# Fitting a nanobody to a DUF424 protein

How does a binder grip a surface that mixes greasy side chains with polar amides and exposed backbone? Nonpolar groups want to be covered, while polar groups need a partner to replace the water they lose. A DUF424 domain-containing protein from Parvarchaeum poses this problem for a 122-residue nanobody.

Target sequence: MAFSMKIHNKGESNEIIAVCDSALLGKTLNDDEKEIEFLVSPDFYGNETLEWDEIKIALIRGSNINIIGNDVVELASKEGIINQNNTIDINGIKHAQVYVI

Starting nanobody: QVQLQESGGGLVQAGGSLRLSCAASGNTNFILIMGWYRQAPGKERELVAGINNGGQTKYADSVKGRFTISRDNAKNTVYLQMNSLKPEDTAVYYCAVEAPDIRNPFSYYDYWGQGTQVTVSS

Each structure and reported effect comes from computational prediction, not measurement. Numbering is sequential along each chain, with no antibody scheme.

The nanobody's CDR1 loop starts against target I36, F38, I88 and Y99, among others. CDR2 reaches target N86, Q97, Y99 and I101, and CDR3 meets target H8, F38 and F44. Mutations are always in the nanobody, and each design is built on and compared with the incumbent, the best design so far.

## Design 1

What happens when G50D and I51F add charge and bulk to CDR2?

Result: Predicted binding is far weaker. Both original residues only graze target I101, and the variant has no reliable placement on the target. A poorly accommodated charge or ring may disturb the loop, but the two cannot be separated. The starting design remains the incumbent.

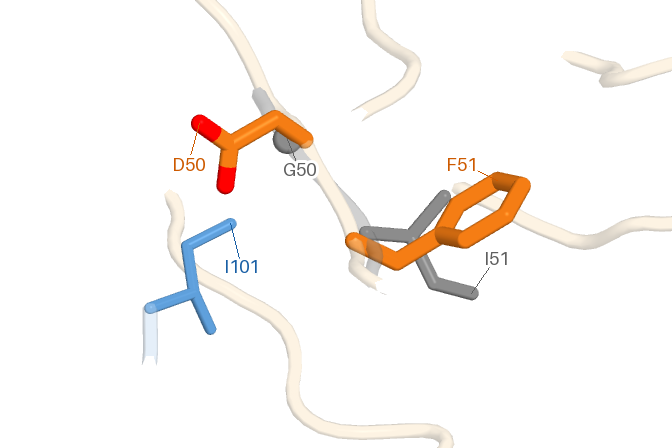
G50D and I51F are laid onto the earlier pose near target I101, with old side chains gray, new ones orange and target residues blue. These views use one predicted model apiece and draw its polar contacts as dashes; the discussion ignores those that don't recur across predictions.

## Design 2

How do two aromatic rings fare, K58W in CDR2 and P105F in CDR3?

Result: The design underperforms badly in silico. Binder K58 rests on target I101 and binder P105 on target F44, but the model cannot dock the variant with confidence. Either ring may be too large for its space. Neither is kept.

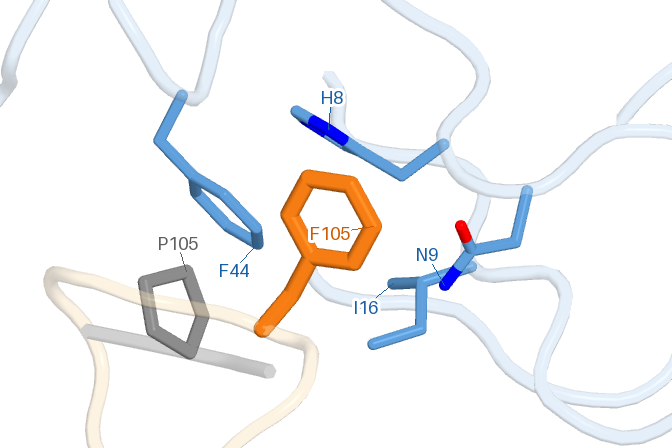
P105F is laid onto the earlier pose beside target H8, N9, I16 and F44.

## Design 3

What follows from N29Y in CDR1 together with a charge reversal, E98K, in CDR3?

Result: The predicted effect is positive. Binder Y29 lies against target K34 and I36, as the asparagine did, but offers a broader surface. Binder K98 packs against target Y99, which the glutamate hardly reached, while binder I102 leaves target F38. Lysine's long chain suits an aromatic neighbor, though either mutation could supply the gain. Both enter the incumbent.

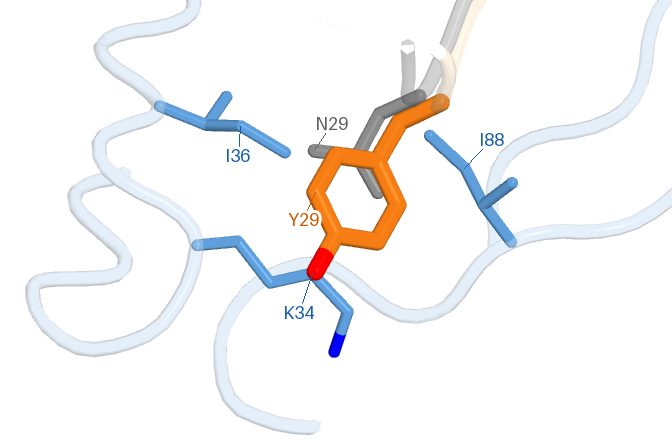
N29Y is shown with target K34, I36 and I88.

## Design 4

What does shortening a CDR2 amide with Q56N do?

Result: Predicted binding is essentially unchanged. Glutamine and asparagine both just brush target I101, so there seems little contact to lose. The incumbent keeps Q56.

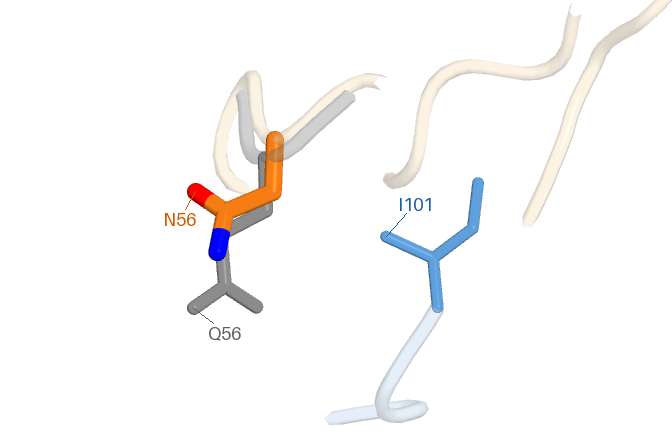
Q56N is shown beside target I101.

## Design 5

How does CDR2 respond to N52P?

Result: This design comes out behind in the prediction. Binder N52 hydrogen-bonds to the backbone of target Y99 and packs against target I101; proline, which cannot donate a hydrogen bond, only skims them. Binder Y29 also loses target I36, and binder F30 loses target F38. The missing bond may loosen the wider fit, and N52 stays.

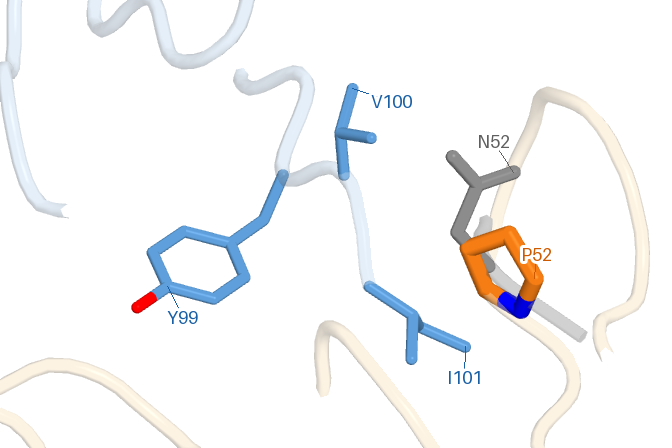
N52P is shown with target Y99, V100 and I101.

## Design 6

And if the same position takes a tyrosine, N52Y?

Result: The predicted effect is strongly negative. No trustworthy pose emerges to replace the asparagine's contacts with target Y99 and I101. Tyrosine can hydrogen-bond, but its hydroxyl lies much farther out. Both replacements suggest a need for a short polar side chain, so the incumbent stands.

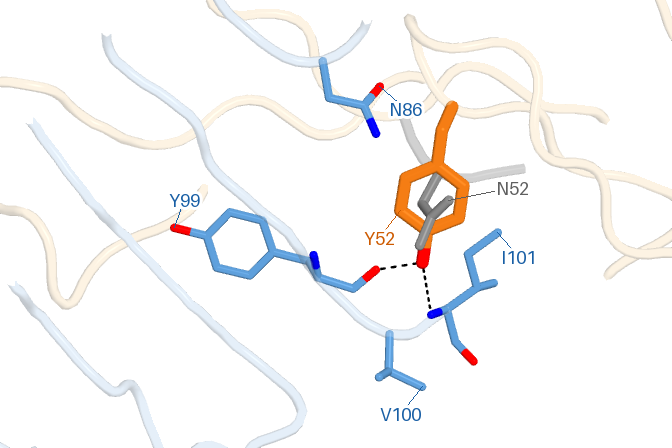
N52Y is shown with target N86, Y99, V100 and I101.

## Design 7

What comes of trimming CDR3 with P105A?

Result: The two designs are level in silico. Alanine packs against target F44 just as proline does, so a small nonpolar group appears sufficient. With no gain, P105 remains.

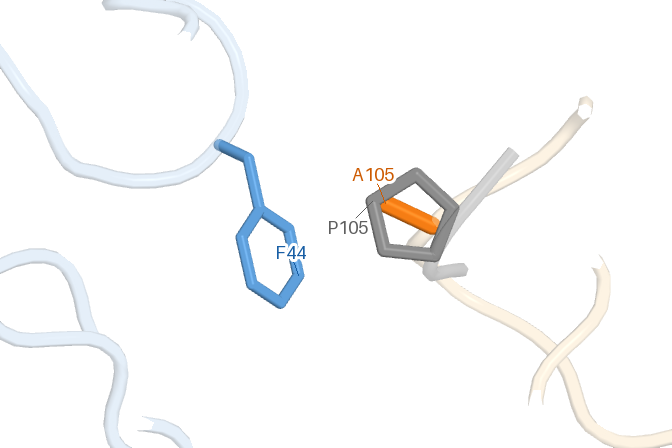
P105A is shown against target F44.

## Design 8

What is the net effect of Y29S in CDR1 and G50L in CDR2?

Result: The prediction hardly moves. Serine gives up the tyrosine's packing on target K34 and I36, only grazing target K34 and I88. Leucine, like glycine, scarcely reaches target I101, although binder Q56 gains a hydrogen bond to that residue's backbone. Either both mutations matter little or their effects cancel. Neither is adopted.

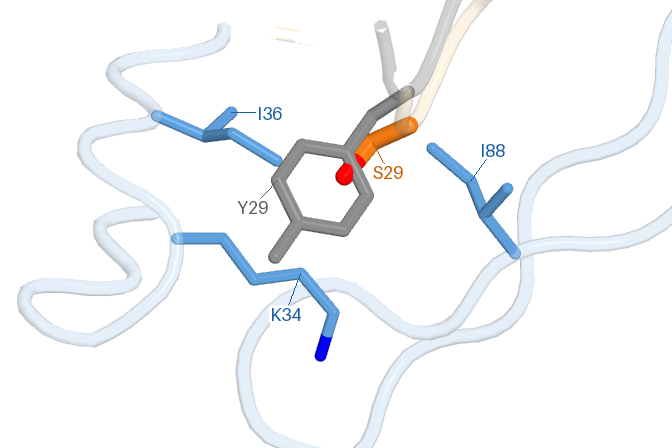
Y29S is shown with target K34, I36 and I88.

## Design 9

What if CDR2 gains a side chain through G54D while CDR3 loses one through F106G?

Result: Predicted binding stays about the same. Binder D54 hydrogen-bonds to target N86, which glycine barely approached. Binder N53 trades its bonds to target N86 and the Q97 backbone for packing and a backbone hydrogen bond with N86, and binder Y29 reaches target I88. Meanwhile, G106 surrenders the ring's packing on target H8 and F44. A polar gain may offset a nonpolar loss. The incumbent holds.

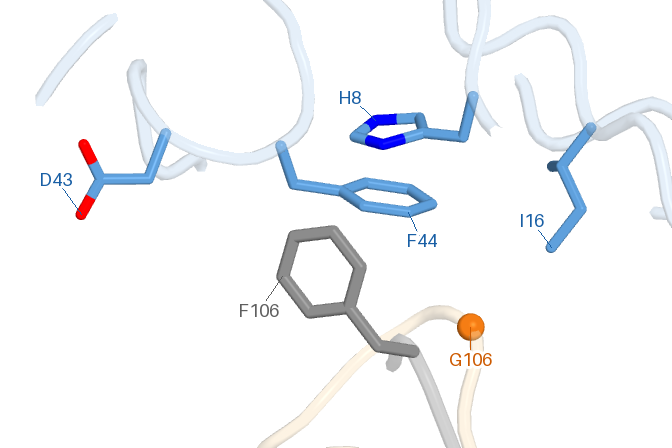
F106G is shown with target H8, I16, D43 and F44.

## Design 10

Where do N53Y in CDR2 and F106V in CDR3 lead?

Result: The pair underperforms in silico. Tyrosine lies against target N85 and N86 but lacks the asparagine's hydrogen bonds to N86 and the target Q97 backbone. Valine retains target H8 and F44. Binder I102 regains target F38 and binder R103 forms a salt bridge with target E37, yet these do not compensate. The lost hydrogen bonds are a plausible cause, though not isolated. Both mutations are dropped.

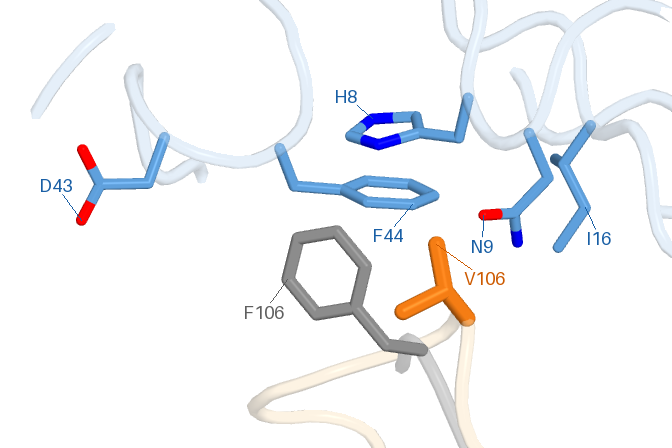
F106V is shown with target H8, N9, I16, D43 and F44.

## Design 11

How does CDR1 take Y29E and I33W?

Result: Predicted binding is weaker. Glutamate leaves target K34 and I36 for I88, while tryptophan adds target I101 to the isoleucine's contact with target Y99. Binder I102 again reaches target F38 and binder R103 pairs with target E37, but binder F30 loses F38 and binder Y108 loses target I16. A charge beside nonpolar I88 may be costly, or the tryptophan may shift the fit. The incumbent is retained.

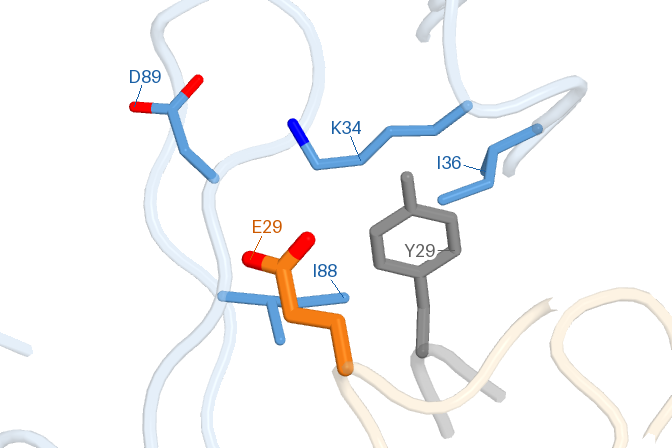
Y29E is shown with target K34, I36, I88 and D89.

## Design 12

What does G54N do on its own in CDR2?

Result: It comes out ahead in the prediction. Where glycine only brushed target N83 and N86, asparagine hydrogen-bonds to the backbone of target I81 and N83 and packs against target V98. Binder N53 now packs on target N86 and bonds to it through backbone, and binder P100 meets target Q97. Binder Y29 and F30 lose target I36 and F38, respectively. Pairing with exposed backbone probably outweighs those losses, and N54 joins the incumbent.

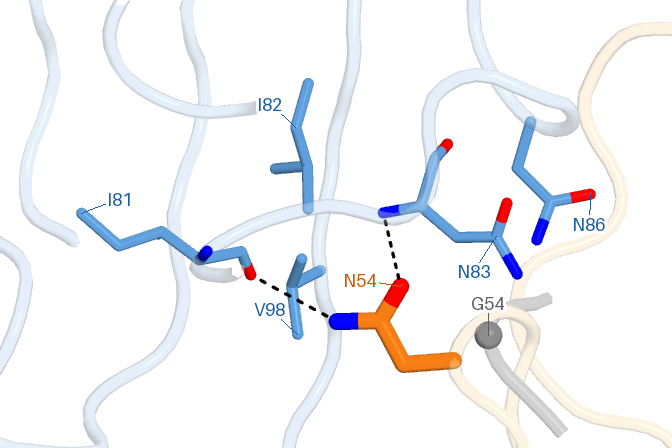
G54N is shown with target I81, I82, N83, N86 and V98.

## Design 13

What happens with two aliphatic substitutions in CDR2, I51L and N53V?

Result: The design falls far behind in the prediction. Position 51 remains marginal to target I101. Valine preserves the backbone hydrogen bond with target N86 but loses the packing there and the bond to the target Q97 backbone; binder P100 also leaves Q97. Removing the amide is the likelier cause, although I51L could contribute. Neither is carried forward.

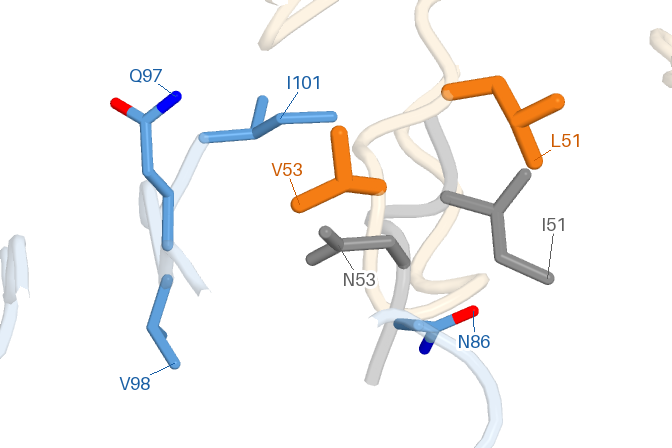
N53V and I51L are shown with target N86, Q97, V98 and I101.

## Design 14

How does the isomer swap L32I play out in CDR1?

Result: The predicted effect is negative. Both residues pack against target Q97 and Y99, but binder P100 loses Q97. The contacts explain little; branching closer to the backbone may subtly alter the fit. L32 stays.

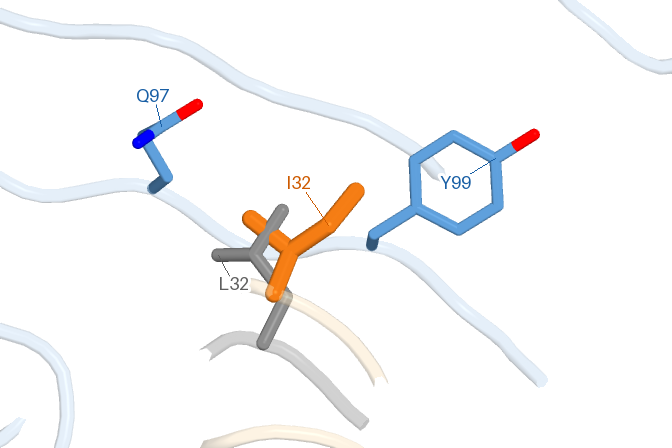
L32I is shown with target Q97 and Y99.

## Design 15

What if Q56N in CDR2 is combined with F106R in CDR3?

Result: The incumbent outperforms this design in silico. Position 56 still only grazes target I101. Arginine keeps target H8 and F44 and adds a salt bridge to target D43, while binder F30 gains target I90 and binder P100 loses target Q97. Since Q56N was neutral earlier, suspicion falls on arginine, whose salt bridge may not repay the cost of shedding water. Both are discarded.

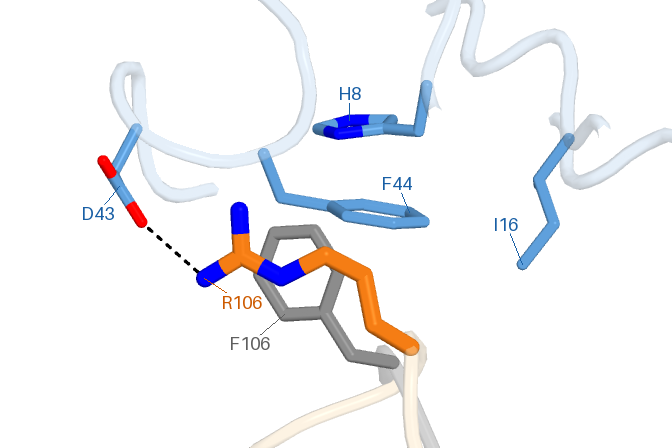
F106R is shown with target H8, I16, D43 and F44.

## Design 16

What does removing a CDR2 side chain with T57G change?

Result: The predicted effect is negligible. Threonine and glycine alike make only glancing contact with target I101, suggesting a peripheral position. The incumbent keeps T57.

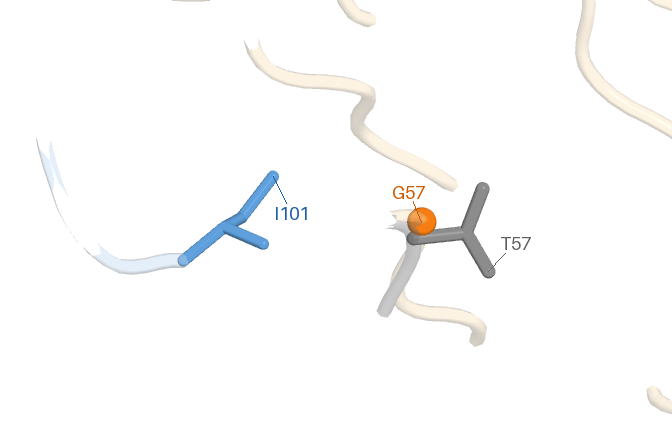
T57G is shown beside target I101.

## Design 17

How does P100W fare in CDR3?

Result: Predicted binding is stronger. Proline packs only against target Q97, whereas tryptophan spans target F38, N66, H95 and Q97. Binder Y29 also recovers target I36. The broad indole probably covers aromatic and amide surfaces that proline leaves open. W100 passes into the incumbent.

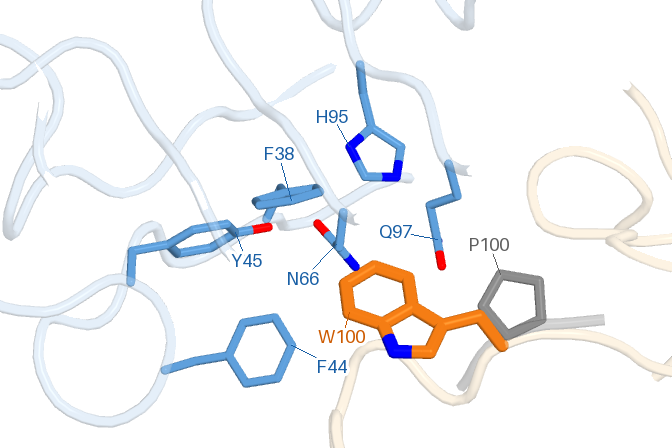
P100W is shown with target F38, F44, Y45, N66, H95 and Q97.

## Design 18

What follows from N54D in CDR2 with F106L in CDR3?

Result: The pair outperforms the incumbent in silico. Position 54 exchanges a hydrogen bond to the target I81 backbone for one to target N86, whose amide can donate to a carboxylate. Leucine maintains the phenylalanine's packing on target H8 and F44, while binder N53 loses its bond to the target Q97 backbone. Neither mutation can be credited alone, and both are kept.

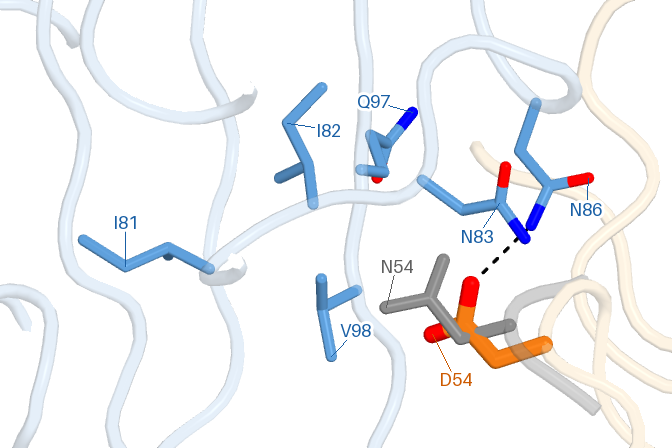
N54D is shown with target I81, I82, N83, N86, Q97 and V98.

## What does this target want?

Design 18 is the overall best, differing from the start by N29Y, E98K, G54D, P100W and F106L. Its predicted binding is far stronger, and its interface is modelled with confidence.

Final nanobody: QVQLQESGGGLVQAGGSLRLSCAASGNTYFILIMGWYRQAPGKERELVAGINNDGQTKYADSVKGRFTISRDNAKNTVYLQMNSLKPEDTAVYYCAVKAWDIRNPLSYYDYWGQGTQVTVSS

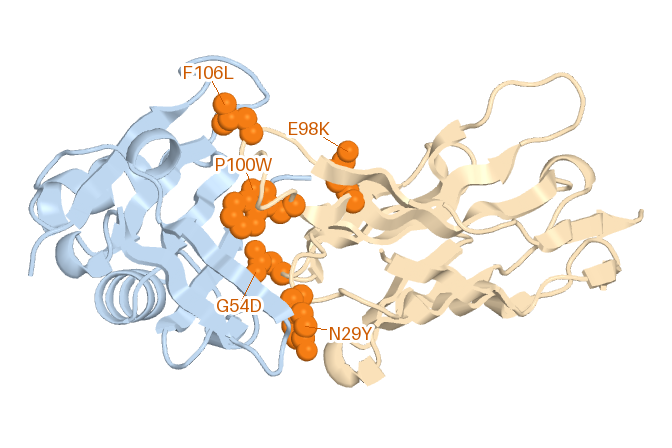
The final complex shows the target in pale blue, the binder in pale orange and side chains that differ from the start as orange spheres.

The predictions favor short polar side chains in CDR2: binder N52 against the target Y99 backbone, N53 at target N86, and asparagine or aspartate at 54 bonding to the same region.

Around them, the predictions favor broad packing. Binder W100 covers target F38, N66, H95 and Q97, and binder F30 and Y29 share target I36 and I88, though the tyrosine's own benefit is unproven. Binder L32, I33, K98 and Y108 gather around target Y99, with leucine preferred to isoleucine at 32. Target F44 suits a small residue at binder 105 and a hydrophobic one, such as leucine, at 106. Binder positions 56 and 57 appear tolerant.

The predictions argue against replacing N52 and, less directly, N53. Aromatic bulk at 33, 51, 58 and 105, acids at 29 and 50, and arginine at 106 are also suspect, although each was tried only in a pair. An added salt bridge is no guarantee either: every design that gains one here has weaker predicted binding.